# Reshaping a nanobody against glucose-1-phosphate adenylyltransferase

The target was glucose-1-phosphate adenylyltransferase from Pasteurellaceae, possibly a single domain of it.

Target sequence: MIEHTVILPQVTIGKNCVIKRAVIDRHCVIPDGLEIGVNAEEDAKRFRVSKMAIVLVTQSMLDKLAGKKLIRILNIQFSKR

Starting nanobody, numbered sequentially along its chain: QVQLVESGGGVVQPGRSLRLSCAASGSTDGILTIGWYRQAPGKQRELVASIVIVFNEINYADSVKGRFTISRDNSKNTMYLQMNSLKPEDTAVYYCYAEDVYMDYYHGVDQYDYWGQGTQVTVSS

This is the structural model for those sequences.
């Protein structure tokens, strides 16, 4: 279920995800069953939360959840449209 | 690298109206939210009204609902606050606000808050 969410290009979303009130950065791979925008305390531990409670998600944050080491990659600048 | 300039403040009697303007310039591509805050003497700065641009979502503080209207003119990069039925408790410095966001893999999320200089609104008999 996805609502009130901006999904930038080349994002892959796993099965049974719940995503609310978020901006998902380019090239993110969202693992199966991930809940974003559901639990504010958990969101604040895992992601960046804006002043108006928008959850901002990058692949580096998702890699940290999976225990992966960060890998140097090309910068992808967020651009509103 | 966003600059915000407010105008439209002043001294008015209770029950009258004012319209505040906020002109934005600079690099606005990453702006997530725009809005108005106010701060009365001896009080904390509080949100008055906001537009979450990515969702076109408008929020108001309970104390101003039904009296204040936030809007924007895309052609002028200008945001407005129409303040009707003004009360003495609306007396404050009003600040234009923008939240800018830069996202990339290496840096994650960098967030920047931009504030205007403030414009005084005084409501008194």
């Amino acid at each position: 279920m996805i609502e009130h969410t901006v999904i930038l290009p080349q994002v892959t979303i796993g099965k049974n995800c719940v995503i609310k009130r978020a901006v998902i950065d380019r090239h993110c791979v969202i693992p199966d069953g991930l809940e974003i925008g559901v639990n504010a305390e958990e969101d604040a531990k895992r992601f960046r939360v804006s002043k108006m409670a928008i959850v901002l998600v990058t692949q580096s944050m998702l890699d940290k959840l999976a225990g992966k080491k960060l890998i140097r990659i090309l910068n992808i600048q967020f651009s509103k449209r | 690298q966003v600059q915000l300039v407010e105008s439209g403040g002043g001294v008015v009697q209770p029950g009258r109206s004012l319209r505040l303007s906020c002109a934005a310039s600079g690099s606005t591509d990453g702006i997530l939210t725009i809005g108005w805050y106010r701060q009365a003497p001896g009080k904390q700065r509080e949100l008055v009204a906001s537009i979450v641009i990515v969702f076109n979502e408008i929020n108001y503080a309970d104390s101003v609902k039904g009296r204040f209207t936030i809007s924007r003119d895309n052609s002028k990069n200008t945001m407005y606050l129409q303040m009707n039925s003004l009360k003495p408790e609306d007396t404050a410095v009003y600040y234009c606000y923008a939240e800018d966001v830069y996202m990339d893999y290496y840096h994650g999320v960098d967030q920047y808050d931009y504030w205007g200089q403030g414009t005084q609104v005084t409501v008194s008999s």

Nothing here was measured at the bench; every structure and every effect on binding was a model's prediction.

## Mutant 1

We begin with Ser50Thr in the binder's CDR2 and Tyr102Phe in CDR3, which rendered it less sticky toward the target in the model. Thr50 sat more firmly against target Met52, and Phe102 reached target Leu8, Val23 and Leu56, where the tyrosine had made no lasting contact. But the binder shifted, its Leu47 leaving target Met52 and its Met103 leaving target Asp25 and Leu56. The new packing may have cost more than it brought.

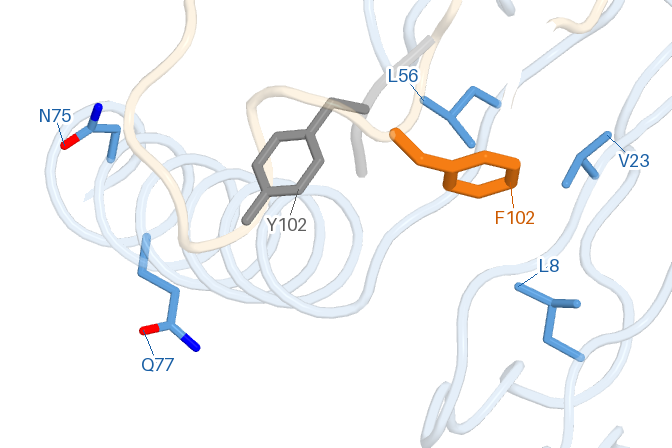
Tyr102Phe near target Leu8, Val23 and Leu56, with the old side chain gray, the new one orange and target residues blue. In every panel, a dashed line is a polar contact in that particular model; a bond that most other predictions lack is treated as absent in the text.

## Mutant 2

With Asp29Lys in CDR1 and Tyr105Asn in CDR3, binding was likely to be comparable. Position 29 never settled against the target. Asn105 kept the tyrosine's contact with target Gln59 but gave up hydrogen bonds to Ser60 and Asp63, which suggests those were dispensable. The starting sequence remained the working design.

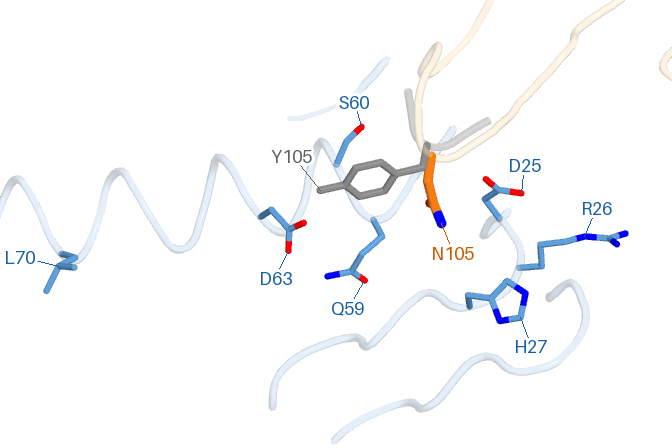
Tyr105Asn with target Gln59, Ser60 and Asp63.

## Mutant 3

Predicted affinity following Leu32Phe in CDR1 and Val101Ile, Tyr105Pro and Gln111Arg in CDR3 turned out higher. Phe32 lay against target Val23 and Leu56, where leucine had met Ile54 and Leu56, and Ile101 stayed on Leu56. These greasy strand residues plausibly welcome larger hydrophobic partners. Pro105, whose ring restricts a loop, moved from target Gln59 and Asp63 to Asp25 and Arg26, and made a backbone-to-backbone hydrogen bond with Ser60.

Notice that Arg111 replaced a hydrogen bond to target Arg48 with a meeting of like charges, so not every change need have helped. All four entered the working design.

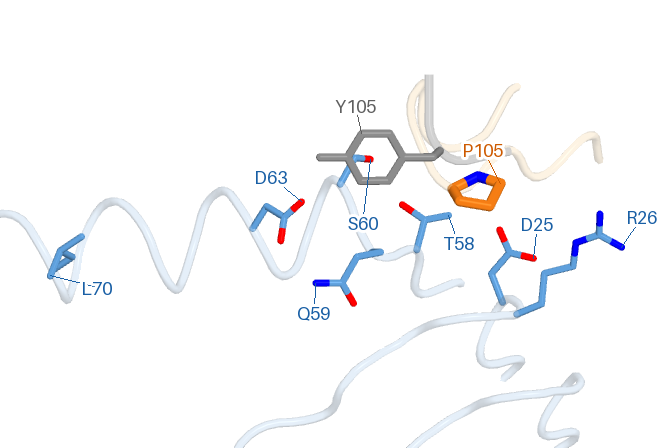
Tyr105Pro with target Asp25, Arg26, Gln59, Ser60 and Asp63.

## Mutant 4

When Tyr97Trp and Arg111Asp were introduced into CDR3 of the working design, predicted binding declined sharply. You might expect an aspartate to pair with target Arg48, but it found no stable partner. The bulkier Trp97 added target Met52 to the existing Lys51 contact, and the binder moved. Its Glu99 gained a salt bridge to target Arg48, while its Ile101 came off Leu56 and its Phe32 traded Val23 for Ser50 and Ile54. That disturbed hydrophobic fit may explain the loss.

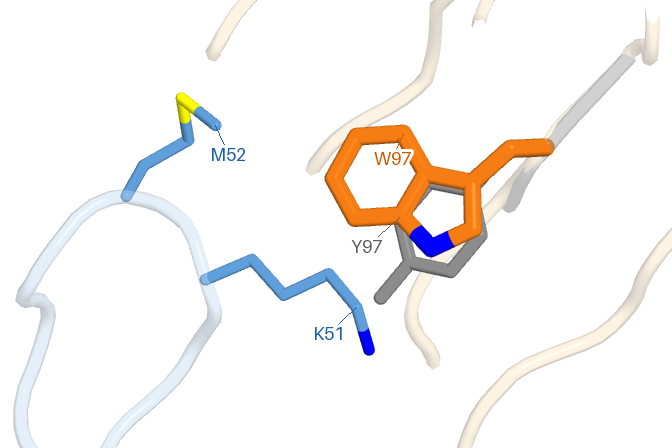
Tyr97Trp beside target Lys51 and Met52, with the old binder laid onto the new pose.

## Mutant 5

Next came Phe55Tyr in CDR2 and Tyr97Ser in CDR3; binding dropped steeply, per the model, which could not place the binder reliably. Phe55 had nestled among target His4, Thr5, Val6, Arg21 and Ile54, where an added hydroxyl might be hard to accommodate. Serine, meanwhile, lacks the ring that Tyr97 had laid against target Lys51. Either change could have been responsible.

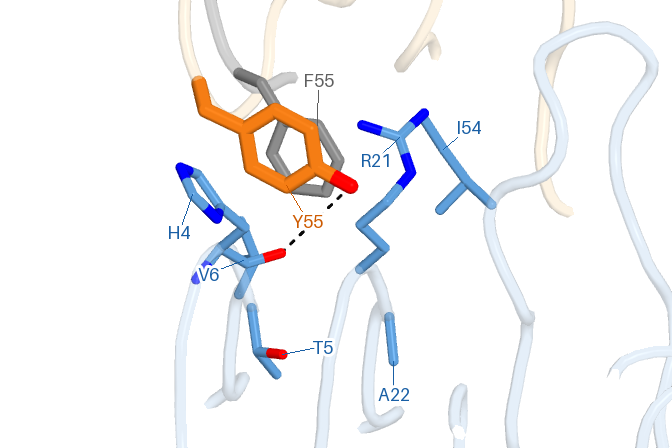
Phe55Tyr with target His4, Thr5, Val6, Arg21 and Ile54.

## Mutant 6

Carrying Met103His and Gly108His in CDR3, the binder was severely impaired in predicted binding, with no convincing pose. Flexible Met103 had stretched across target Val23, Asp25 and Leu56, a surface that a polar ring may fit poorly. Gly108 had only brushed target Thr58 and Ser60, perhaps leaving little room for a side chain.

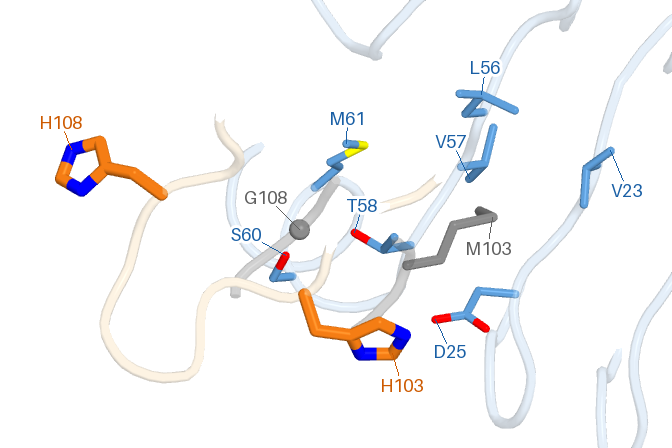
Met103His and Gly108His, laid onto the earlier pose, near target Val23, Asp25, Leu56, Thr58 and Ser60.

## Mutant 7

Phe55Ile in CDR2, with Glu99Asp, Met103Val and Arg111His in CDR3, made the modelled binder far less sticky. No trustworthy complex emerged, so we can reason only from the old contacts. Isoleucine lacks the flat face of Phe55, and valine the reach of Met103. Glu99 had hydrogen-bonded to the backbone of target Lys51, which a shorter aspartate might miss. Easing the charge clash with target Arg48 evidently did not compensate.

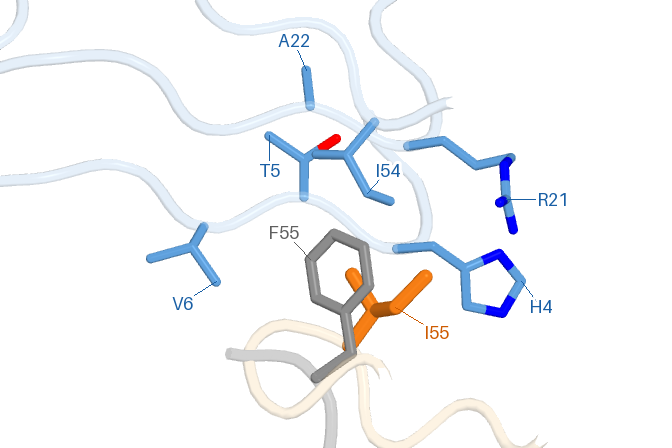
Phe55Ile with target His4, Thr5, Val6, Arg21 and Ile54.

## Mutant 8

With Val54Pro in CDR2 and Tyr106Asp in CDR3, binding was expected to be better. Both positions only grazed the target, Pro54 at Val6 and Asp106 at Ser60. The main differences lay elsewhere: the binder's Phe32 added target Ser50 and Ile54, while its Thr33 released Met52 and its Phe55 released Arg21. Proline may have shaped CDR2 so that Phe32 could settle in, although the pair was not separated. Both changes joined the working design.

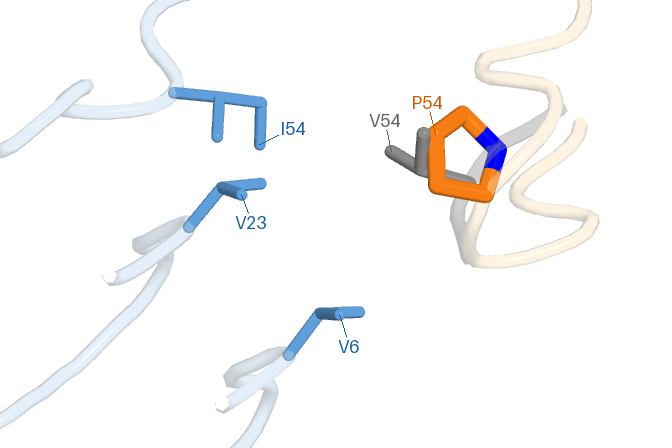
Val54Pro near target Val6, Val23 and Ile54.

## Mutant 9

Computed affinity following Phe32Tyr in CDR1 and Tyr97Phe in CDR3 came out much lower. Here one ring gained a hydroxyl and the other lost one. Tyr32 held target Val23 and Leu56 but let go of Ser50 and Ile54, perhaps because a polar tip sits badly in that largely hydrophobic patch. Phe97 kept target Lys51 and added Met52, so extra contact alone was no guarantee.

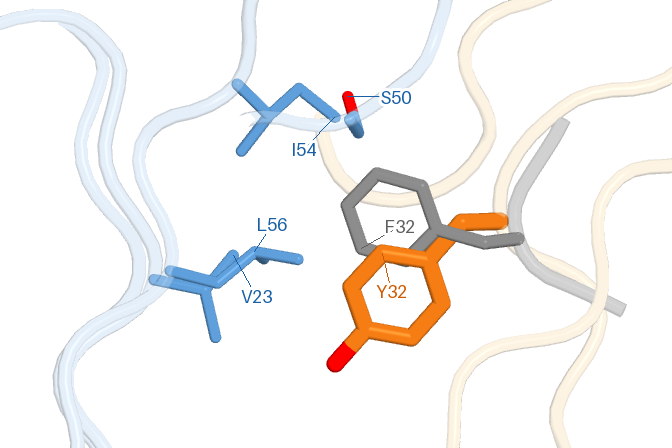
Phe32Tyr with target Val23, Ser50, Ile54 and Leu56.

## Mutant 10

When Phe32Leu and Pro54Val restored the original residues in CDR1 and CDR2, predicted binding fell substantially. Leu32 retained only target Ile54, abandoning Val23, Ser50 and Leu56, and Val54 merely skimmed the surface. The binder's Thr33, Val52 and Phe55 recovered earlier contacts, to no avail. So the phenylalanine, the proline or their combination mattered to the working design.

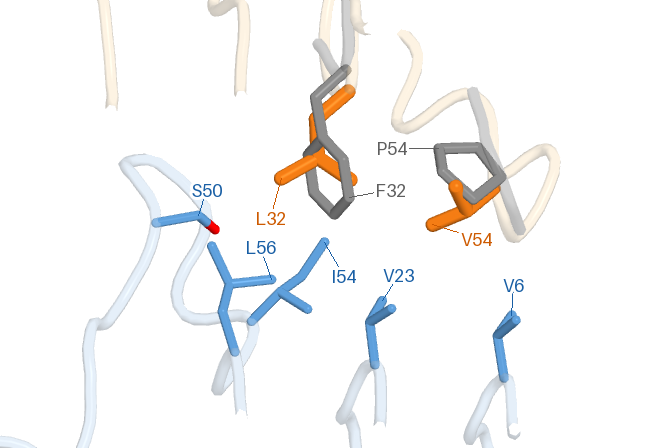
Phe32Leu and Pro54Val with target Val6, Val23, Ser50, Ile54 and Leu56.

## Mutant 11

Then came Tyr97Trp and Glu99Ser in CDR3; binding dropped heavily, per the model, and no dependable pose remained. Both original residues had rested against target Lys51, with Glu99 also touching Ser50 and bonding to the lysine's backbone. Tryptophan may have crowded this spot, while serine was probably too short to keep the hydrogen bond.

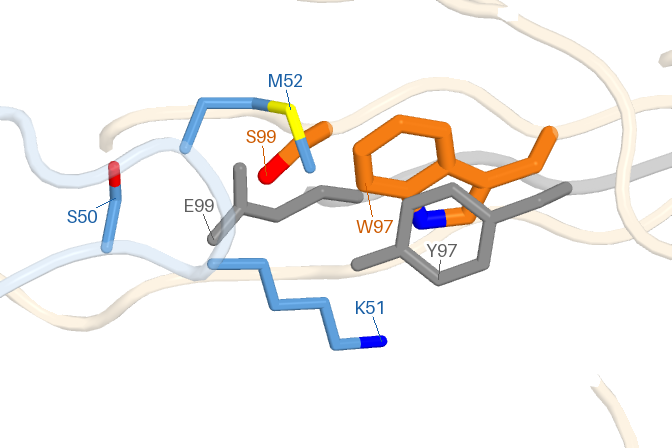
Tyr97Trp and Glu99Ser with target Ser50, Lys51 and Met52.

## Mutant 12

Carrying Glu57Lys in CDR2 and Ile101Ser, Asp104Ser and Arg111Gly in CDR3, the binder was predicted to bind far more weakly than the working design. Its position on the target became uncertain. Glu57 had formed a salt bridge with target Arg21 and a hydrogen bond with His4, and lysine reversed its charge. Ser101 removed hydrophobic bulk facing target Leu56, and Gly111 removed a side chain that had leaned on Arg48 despite the like charge. Asp104 had hardly engaged the target.

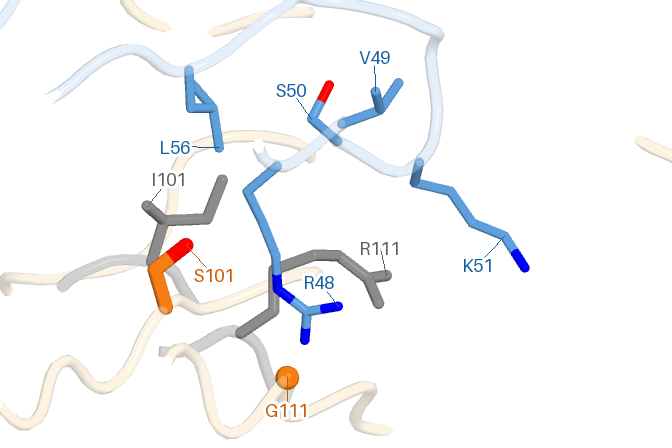
Ile101Ser and Arg111Gly, laid onto the earlier pose, near target Arg48, Ser50 and Leu56.

## Mutant 13

Phe55Ile in CDR2, together with Tyr97Arg, Met103Phe and Asp106Val in CDR3, left the binder much less sticky in the model. Again no credible pose appeared. The ring covering target Val6, Val23 and Ile54 was gone, Arg97 brought positive charge toward target Lys51, and a rigid ring replaced the pliable Met103. Any of these could have hurt; Asp106 had been peripheral.

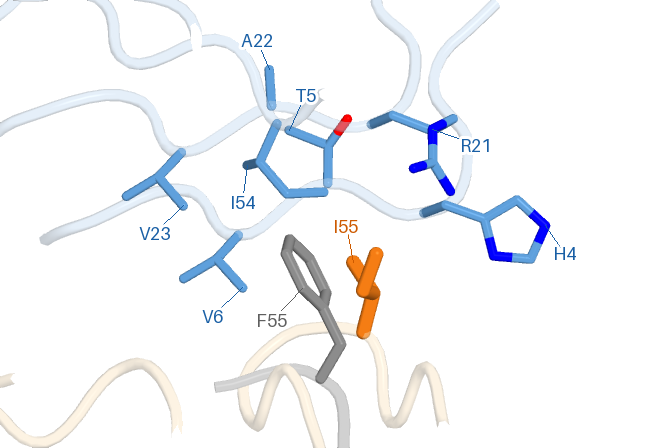
Phe55Ile with target His4, Thr5, Val6, Val23 and Ile54.

## Mutant 14

With Gly30Asn in CDR1 and Asp100Glu in CDR3, binding was likely to be better. Neither position touched the target consistently, before or after, so the contacts do not explain this result. An effect on loop shape is only a guess. Both changes were taken into the working design.

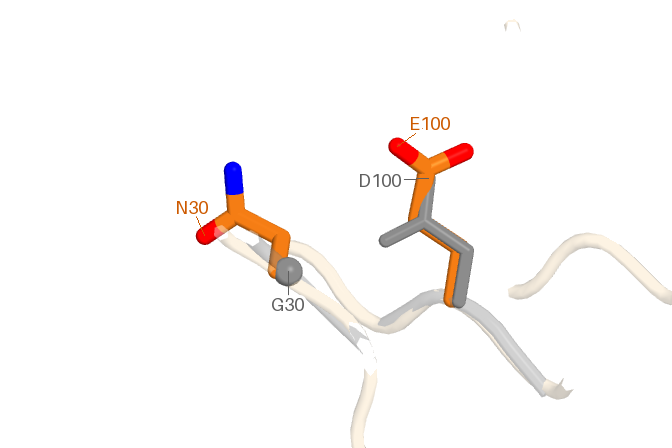
Gly30Asn and Asp100Glu, with no target residue close enough to be drawn.

## Mutant 15

Predicted affinity following Pro54Val in CDR2 and Met103Ile, Asp106Tyr and Arg111Glu in CDR3 turned out far lower. Glu111 did form a salt bridge with target Arg48. However, the branched Ile103 lost target Leu56 and Thr58, and the binder's Phe32 slipped off Ser50, Ile54 and Leu56. Val54 and Tyr106 offered little direct contact. The lost packing probably outweighed the charge pair.

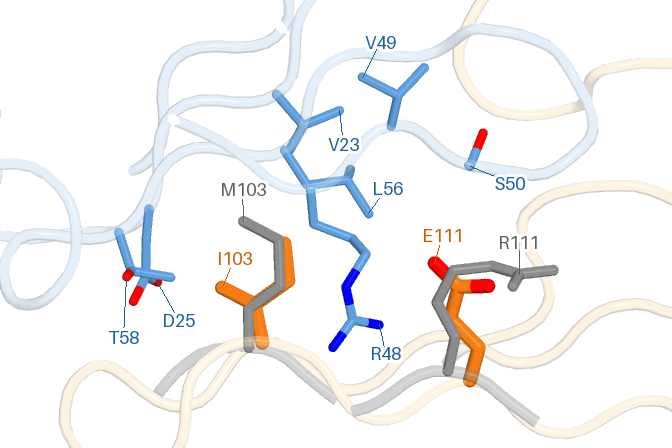
Met103Ile and Arg111Glu with target Val23, Asp25, Arg48, Leu56 and Thr58.

## Mutant 16

When Phe32Leu in CDR1 and Met103Leu, Asp106Tyr and Arg111Glu in CDR3 entered the working design, modelled binding declined greatly. The salt bridge to target Arg48 formed again, and Tyr106 reached target Leu70. Yet Leu32 held only target Ile54, Leu103 missed Leu56, and the binder's Phe55 withdrew from Val6 and Val23. Once more, gains elsewhere seemed unable to repay thinner coverage of the hydrophobic strands.

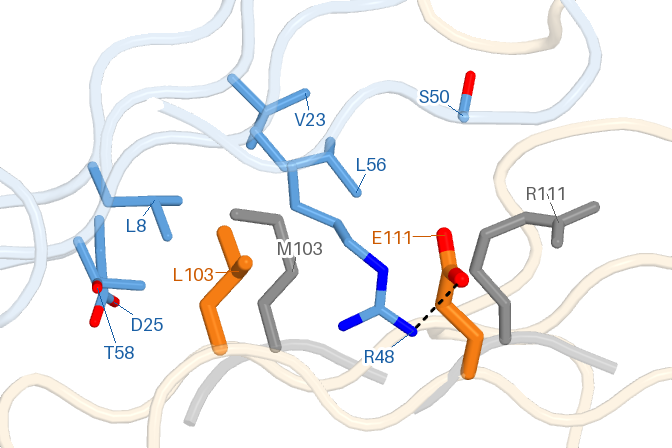
Met103Leu and Arg111Glu with target Val23, Asp25, Arg48, Leu56 and Thr58.

## What this target wants

The best design was mutant 14, carrying Gly30Asn, Leu32Phe, Val54Pro, Asp100Glu, Val101Ile, Tyr105Pro, Tyr106Asp and Gln111Arg. It was predicted to bind far better than the start, with a confidently modelled interface.

Final sequence: QVQLVESGGGVVQPGRSLRLSCAASGSTDNIFTIGWYRQAPGKQRELVASIVIPFNEINYADSVKGRFTISRDNSKNTMYLQMNSLKPEDTAVYYCYAEEIYMDPDHGVDRYDYWGQGTQVTVSS

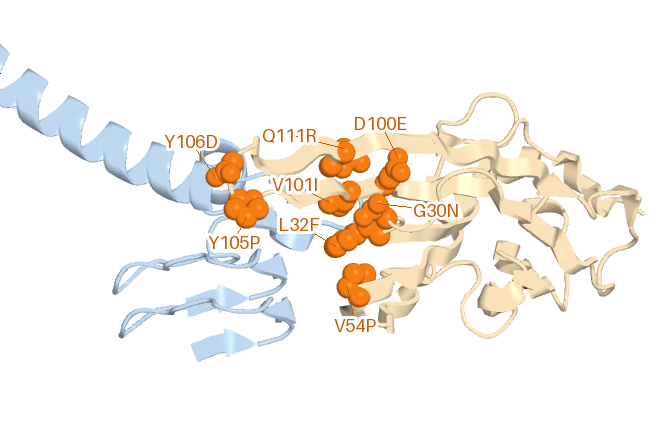
The whole final complex, with the target pale blue, the binder pale orange and side chains that differ from the start as orange spheres.

Above all, the predictions favored hydrophobic coverage of the target's strands around Val23, Ile54 and Leu56. The binder supplied it with aromatic rings at Phe32 and Phe55, aliphatic side chains at Ile101 and Val109, and the long, flexible Met103. Its Leu47 and Val52 covered target Met52.

Around that core, they favored an acidic Glu57 facing target Arg21 and His4, and a tyrosine at 97 and a full-length glutamate at 99 against target Lys51. Backbone hydrogen bonds tied the binder's Pro105 and Gly108 to target Ser60, and its Val109 to Arg48. The prolines at 54 and 105 each arrived with a predicted gain, possibly by steadying their loops.

Every mutant included several changes, so these preferences remain inferences. The predictions argued against shrinking or adding a hydroxyl to the binder's Phe32 or Phe55, replacing Tyr97 or Met103, shortening Glu99, and giving up packing on target Leu56 for a salt bridge to Arg48.